# Designing a minibinder against ribosomal protein bL17

The target is the bacterial large ribosomal subunit protein bL17.

Target sequence: MRHRKSGRKLNRTAAHRKALFNNLSIALVKYEMIQTTDAKAKELRSLADHLITLGKRDTVHSRRQAFKVLKDRDLVGKLFDDLAKRDELATRSGGYTRIVKIGQRPGDNAPLSRISWVGTTVENTAALRYPEHLLIDDEDESEEG

Starting binder sequence: PPRPRATPAQFRRADELRRTLLRNNRDALEEKRAALRSGEVSRAEAEDFERFIERLTRQIENGWQRFLEENPQ

Co-folded model of the target and the binder:
Amino acid sequence: MRHRKSGRKLNRTAAHRKALFNNLSIALVKYEMIQTTDAKAKELRSLADHLITLGKRDTVHSRRQAFKVLKDRDLVGKLFDDLAKRDELATRSGGYTRIVKIGQRPGDNAPLSRISWVGTTVENTAALRYPEHLLIDDEDESEEG
Amino acid sequence: PPRPRATPAQFRRADELRRTLLRNNRDALEEKRAALRSGEVSRAEAEDFERFIERLTRQIENGWQRFLEENPQ
Repeated sequence: MRHRKSGRKLNRTAAHRKALFNNLSIALVKYEMIQTTDAKAKELRSLADHLITLGKRDTVHSRRQAFKVLKDRDLVGKLFDDLAKRDELATRSGGYTRIVKIGQRPGDNAPLSRISWVGTTVENTAALRYPEHLLIDDEDESEEG
Repeated sequence: PPRPRATPAQFRRADELRRTLLRNNRDALEEKRAALRSGEVSRAEAEDFERFIERLTRQIENGWQRFLEENPQ
């Protein structure tokens, strides 16, 4: 069953990625500026843009969709009532994040980037370090299970 | 400038993030377990996802331990 075998591999990979990127999205909404690998930051950018787009619509359906990612009423509230309404984001039609390369991780030299919301003034160096320790290591995401 | 220690407010925000991520991991695991019960996923898929969530959870706690070492309270 080629479709079934292929679907199982895609479903497993998709489920792992969903769990990882939900965690990254939660961190980005709460901390507004986080550090992760460059590959994860670039992929997170798309999800972050979608979250802001949802926040701009501000319907019951959009809030439910955001809740599926953020899993927290306070974070959904921050997205809809704060982030999406900021002038720097509300006036844009896309490109809601900024990614800056910040070097390489010791050991495996994975390229690191900082991702943040455009216009954020949040300075949270201790929190940035915690996300740095928490969300960078993804070597166990290989498909060999 | 030198990297300052977390203020009490920054420490609480980091702890809140940790707790939120752990709750999200627990909820994702329960969703997968429900999918197993309903037949949407196989036992092998559910067990693989559980191992992945356990790794994410371990990474969260390891990162928290490192944060505590850098920010003694």

All structures and effects described here are computed predictions, untested by experiment.

## Candidate 1

With leucine in place of Glu45 and alanine in place of Arg55, the binder is predicted to bind much worse than the starting design. On its second helix, Glu45 originally rests against target Arg8, and Arg55 forms a salt bridge with target Asp140. Losing these contacts may matter, but the candidate cannot be placed reliably on the target. The starting design remains the incumbent.

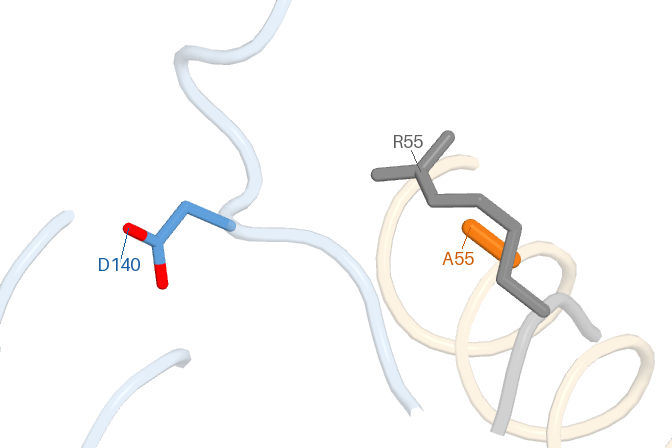
Alanine in place of binder Arg55 near target Asp140, with the old side chain gray, the new one orange and the target blue. Each close-up shows one of several predicted models, with close polar atoms joined by dashes; only those that persist from model to model count as bonds in the text.

## Candidate 2

Glutamate in place of both Gln10 and Lys32, on the first helix, is expected to enhance affinity greatly. Lys32 only grazes target Ala15, whereas Glu32 forms a salt bridge with target Arg12, which gives up its pairing with binder Asp48. Position 10 stays peripheral, so the charge reversal is the likelier cause, though neither substitution is tried alone. This candidate becomes the incumbent.

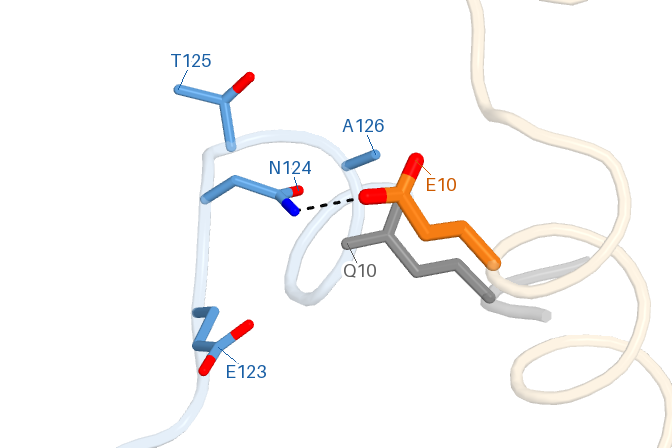
Glutamate in place of binder Gln10, beside target Asn124, Thr125 and Ala126.

## Candidate 3

Valine in place of Leu17 and aspartate in place of Asn71 are expected to reduce affinity sharply. Leu17 nestles among target Ala27, Lys30, Tyr31 and Tyr130. The shorter valine no longer reaches Tyr130, probably leaving this nonpolar patch underfilled. Binder position 71 makes little contact either way. The incumbent stays.

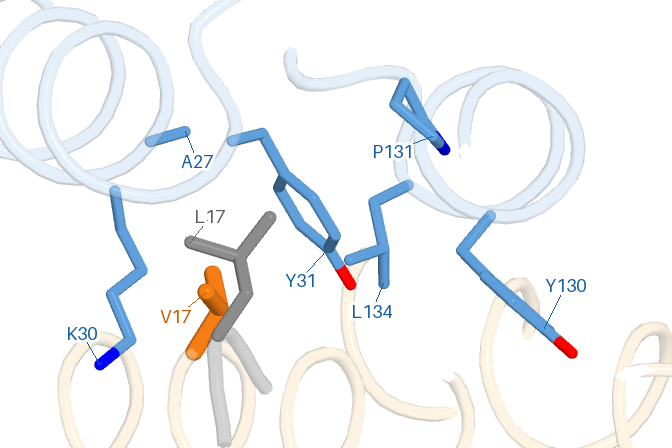
Valine in place of binder Leu17, among target Ala27, Lys30, Tyr31 and Tyr130.

## Candidate 4

A candidate with tyrosine in place of Arg13, leucine in place of Arg33 and tyrosine in place of Phe52 is expected to be a much stronger binder. Arg13 engages target Tyr31, while Tyr13 spreads across target Lys30, Tyr31 and Leu128 and hydrogen-bonds to Lys78 and the Lys30 backbone. Binder Tyr52 keeps the ring contacts with target His16 and Asp138 and adds hydrogen bonds to both. Position 33 has no lasting contact.

Both tyrosines plausibly help by combining a broad ring with polar bonding, although their shares cannot be separated. All three substitutions pass into the new incumbent.

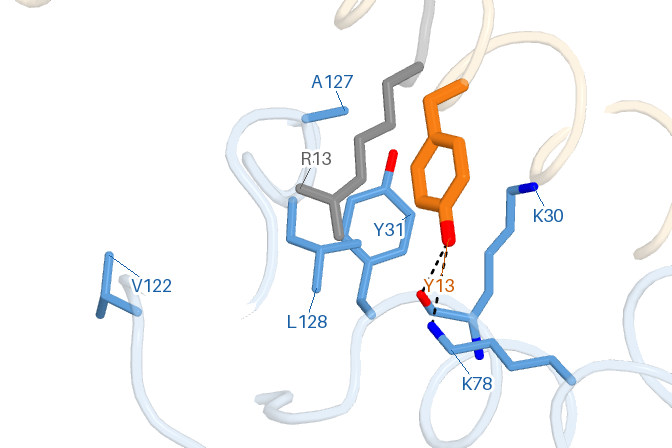
Tyrosine in place of binder Arg13, with target Lys30, Tyr31, Lys78 and Leu128.

## Candidate 5

Glutamate in place of Tyr13, together with tyrosine in place of Glu32, is expected to reduce affinity. Of the ring's target partners, Glu13 retains only Lys30. Tyr32 leans on target Ala15 but cannot replace the salt bridge to Arg12. Either loss could explain the decline, and the incumbent is kept.

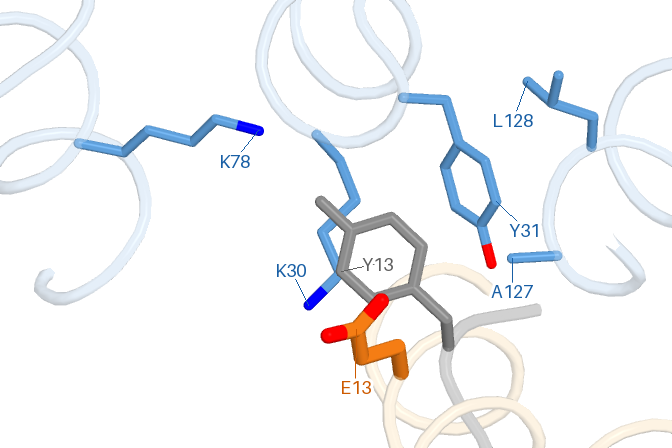
Glutamate in place of binder Tyr13, near target Lys30, Tyr31 and Lys78.

## Candidate 6

With tryptophan in place of both Ala14 and Gln59, and glutamine in place of Asn25, the design is predicted to bind far worse. In the incumbent, which stays, Ala14 lies against target Pro131, Asn25 hydrogen-bonds to target Asn23, and Gln59 meets target Asp137 and Glu139. Larger side chains may crowd these sites, but no dependable bound structure emerges to show it.

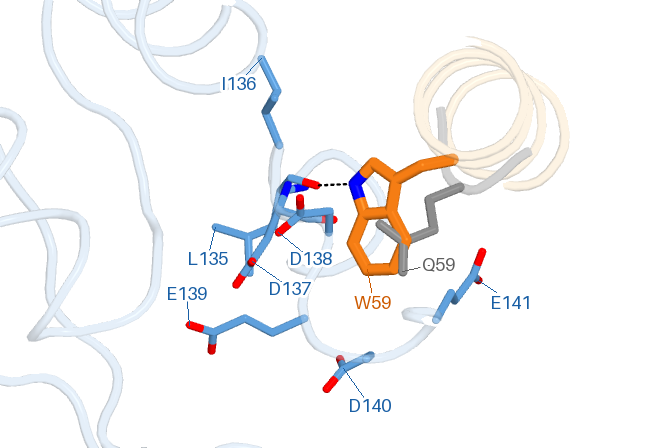
Tryptophan in place of binder Gln59, along target residues Leu135 to Glu141.

## Candidate 7

Phenylalanine in place of Leu21, glutamate in place of Ala28 and glutamine in place of Arg66 are expected to reduce affinity greatly. Phe21 trades target Ile26 and Ile136 for Ala27 and Leu134, and Gln66 nearly leaves target His133. Glu28 gains salt bridges to target Lys18 and Lys71, but the binder shifts and its Tyr13 loses its hydrogen bonds. The new charge pairs apparently cannot offset that disruption, and the incumbent stands.

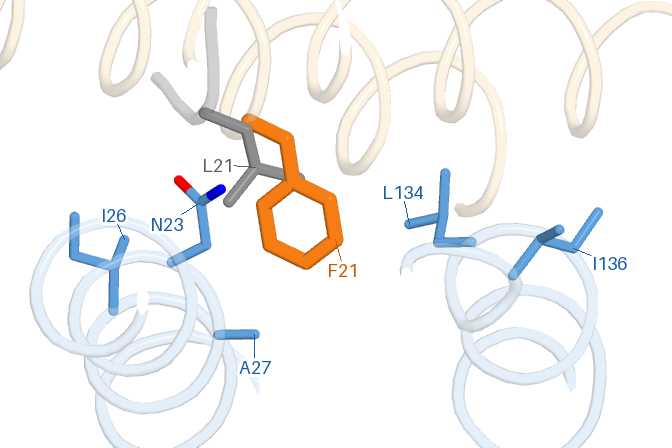
Phenylalanine in place of binder Leu21, among target Asn23, Ile26, Leu134 and Ile136.

## Candidate 8

Carrying glutamine in place of Tyr13 and histidine in place of Phe49, this candidate is expected to be a weaker binder. Gln13 still touches target Lys30 and Tyr31 but misses Leu128 and Lys78. His49 keeps target His16 and loses Ala15. Both replacements offer less nonpolar surface, a possible reason for the result, and neither is retained.

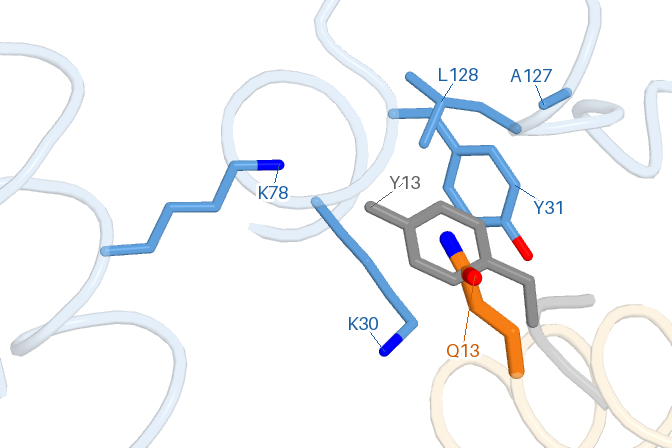
Glutamine in place of binder Tyr13, beside target Lys30, Tyr31 and Leu128.

## Candidate 9

Tryptophan in place of Glu45 and threonine in place of Arg66 give a design predicted to bind worse. Trp45 keeps contact with target Arg12 and adds Ala15, while Thr66 still meets target His133. These contacts do not explain the decline, though removing a negative charge near Arg12 may contribute. The incumbent is unchanged.

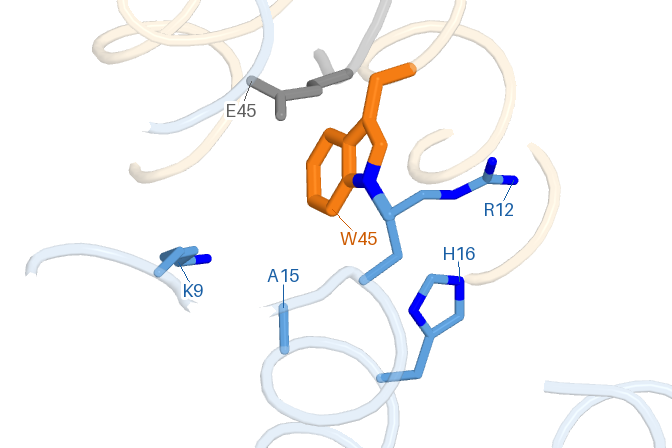
Tryptophan in place of binder Glu45, near target Arg12, Ala15 and His16.

## Candidate 10

Glutamine in place of Glu10 and arginine in place of Gln59 are expected to leave affinity about the same. Gln10 gives up the incumbent's salt bridge to target Arg129 but hydrogen-bonds to the Ala127 backbone. Arg59 adds a salt bridge to target Asp137. The changes may cancel, or each may matter little. The incumbent is retained.

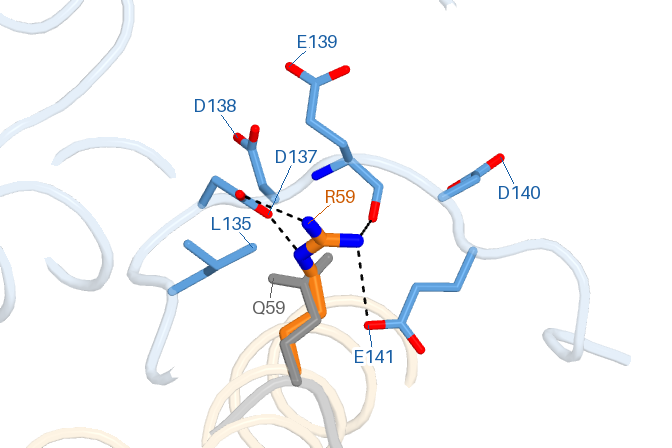
Arginine in place of binder Gln59, beside target Asp137, Asp138 and Glu139.

## Candidate 11

With threonine in place of Glu10, tyrosine in place of Asn24 and asparagine in place of Glu70, the candidate is expected to be a far weaker binder. The compact Asn24 hydrogen-bonds to target Asn22, Asn23 and the Ala19 backbone; tyrosine preserves only the Asn22 bond. Thr10 loses target Arg129, and Asn70 loses target His133. These polar losses probably outweigh the new ring's packing, and the incumbent stays.

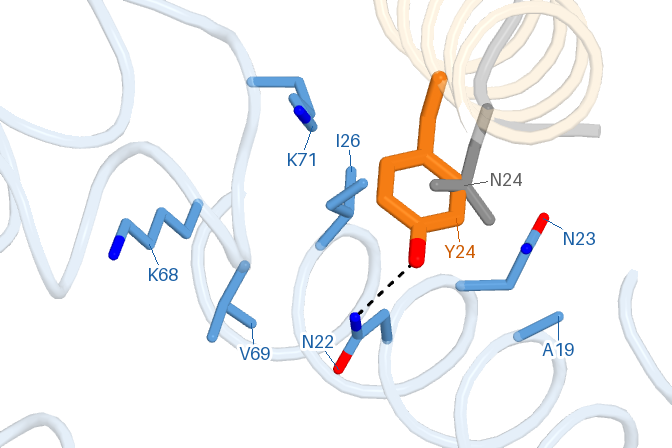
Tyrosine in place of binder Asn24, among target Ala19, Asn22, Asn23 and Lys71.

## Candidate 12

Glutamine in place of Glu31, serine in place of Arg66 and tryptophan in place of Phe67 are expected to reduce affinity. Ser66 gains a hydrogen bond to target His133, and Trp67 exchanges target Pro131 for Arg129, Tyr130 and His133. However, salt bridges from binder Glu31 to target Lys18 and from binder Arg3 to target Glu132 disappear, perhaps costing more than is gained. The candidate is set aside.

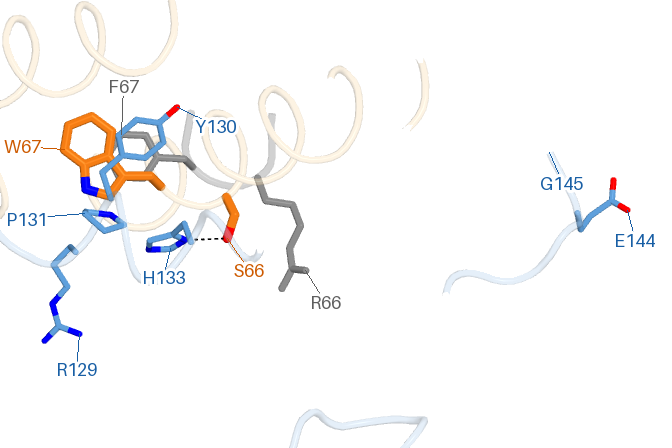
Tryptophan in place of binder Phe67 and serine in place of Arg66, near target Arg129, Tyr130 and His133.

## Candidate 13

Given glycine in place of Arg5, alanine in place of Leu17 and phenylalanine in place of Tyr52, the binder is predicted to bind much worse. Ala17 falls short of target Ala27, Tyr130 and Pro131, suggesting, as valine does, that this site needs leucine's reach. The cause may be shared, since Phe52 loses the hydrogen bonds to target His16 and Asp138, and Gly5 a backbone bond to target Arg129. The incumbent holds.

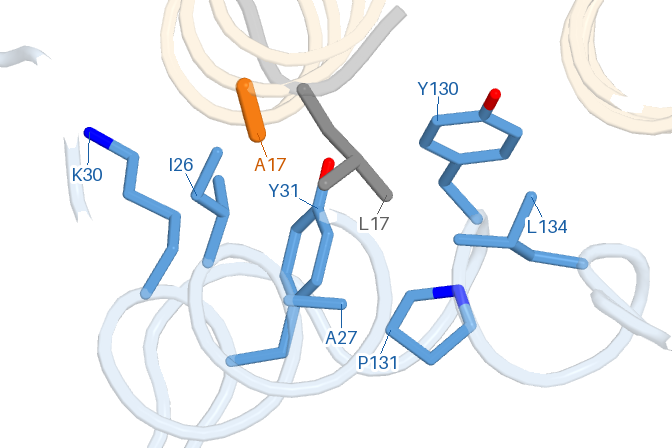
Alanine in place of binder Leu17, with target Ala27, Tyr31, Tyr130 and Pro131.

## Candidate 14

Serine in place of both Asn25 and Asp48 is expected to reduce affinity. Asn25 hydrogen-bonds to target Asn23, and Asp48 to target His16. Serine is also polar but makes neither bond, presumably because it is too short. Neither substitution goes forward.

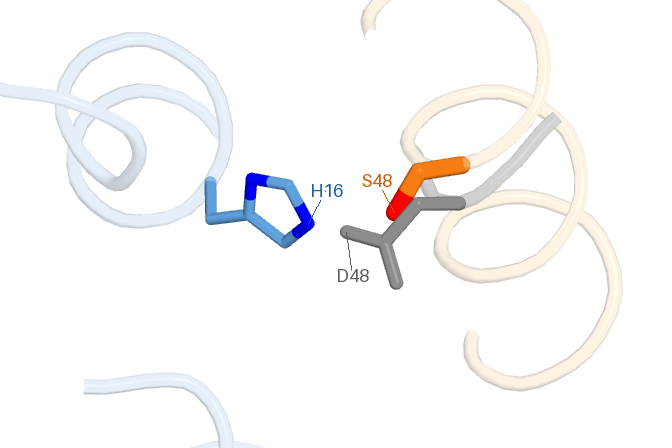
Serine in place of binder Asp48, near target His16.

## Candidate 15

Valine in place of both Pro4 and Leu21, with lysine in place of Arg55, is expected to make a much weaker binder. Val4 preserves the backbone hydrogen bond to target Arg129, and Val21 contacts target Leu134 instead of Ile136. Lys55 keeps the positive charge yet loses the bonds to target Asp140 and the Asp138 backbone, which may need arginine's longer, forked side chain. The incumbent remains.

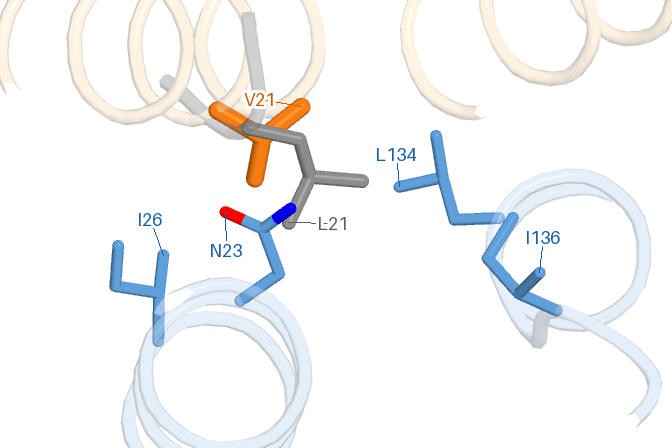
Valine in place of binder Leu21, among target Asn23, Ile26, Leu134 and Ile136.

## Candidate 16

With glutamine in place of Glu10 and proline in place of Tyr13, the design is predicted to bind far worse. Gln10 loses the salt bridge to target Arg129, and Pro13 only brushes target Lys30 and Tyr31. Because Gln10 is tolerated in candidate 10, proline is the likelier cause: it removes the aromatic ring and may distort the helix. The incumbent is kept.

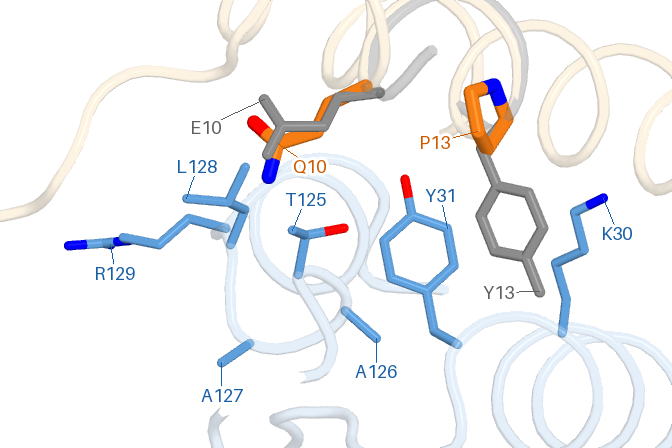
Proline in place of binder Tyr13 and glutamine in place of Glu10, near target Lys30, Tyr31, Leu128 and Arg129.

## What the target wants from a binder

The best design overall is candidate 4, predicted to bind far better than the start. It carries Glu10, Tyr13, Glu32, Leu33 and Tyr52.

Final sequence: PPRPRATPAEFRYADELRRTLLRNNRDALEEELAALRSGEVSRAEAEDFERYIERLTRQIENGWQRFLEENPQ

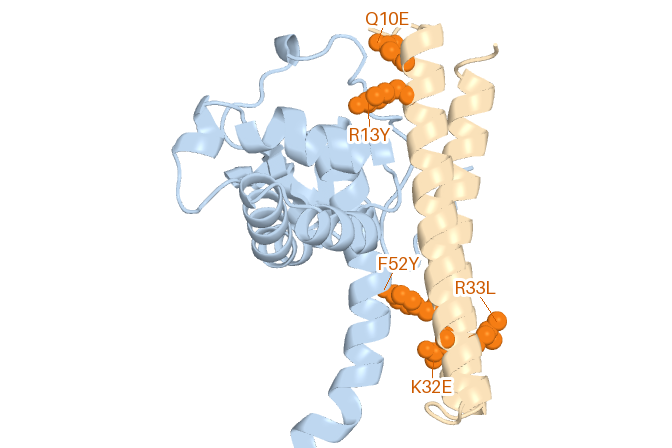
The final complex, with the target pale blue, the binder pale orange and side chains that differ from the start as orange spheres.

Because substitutions are always tried in groups, preferences at single positions are inferences. On the binder's first helix, the predictions favor tyrosine at 13, against target Lys30, Tyr31 and Lys78, and leucines at 17 and 21, covering the surface around target Ile26, Ala27 and Tyr130. They also favor asparagines at 24 and 25 for hydrogen bonds around target Asn23, and glutamate at 32 facing target Arg12.

On the second helix, they favor Asp48, Phe49 and Tyr52 around target His16, and arginine at 55 facing target Asp140. Binder positions 10 and 59 appear to tolerate some polar alternatives.

The predictions argue against removing the ring at 13, shortening the leucines or the hydrogen-bonding side chains, and introducing bulky rings at 14, 21, 24, 45 or 59. They favor new contacts that leave the main existing ones in place.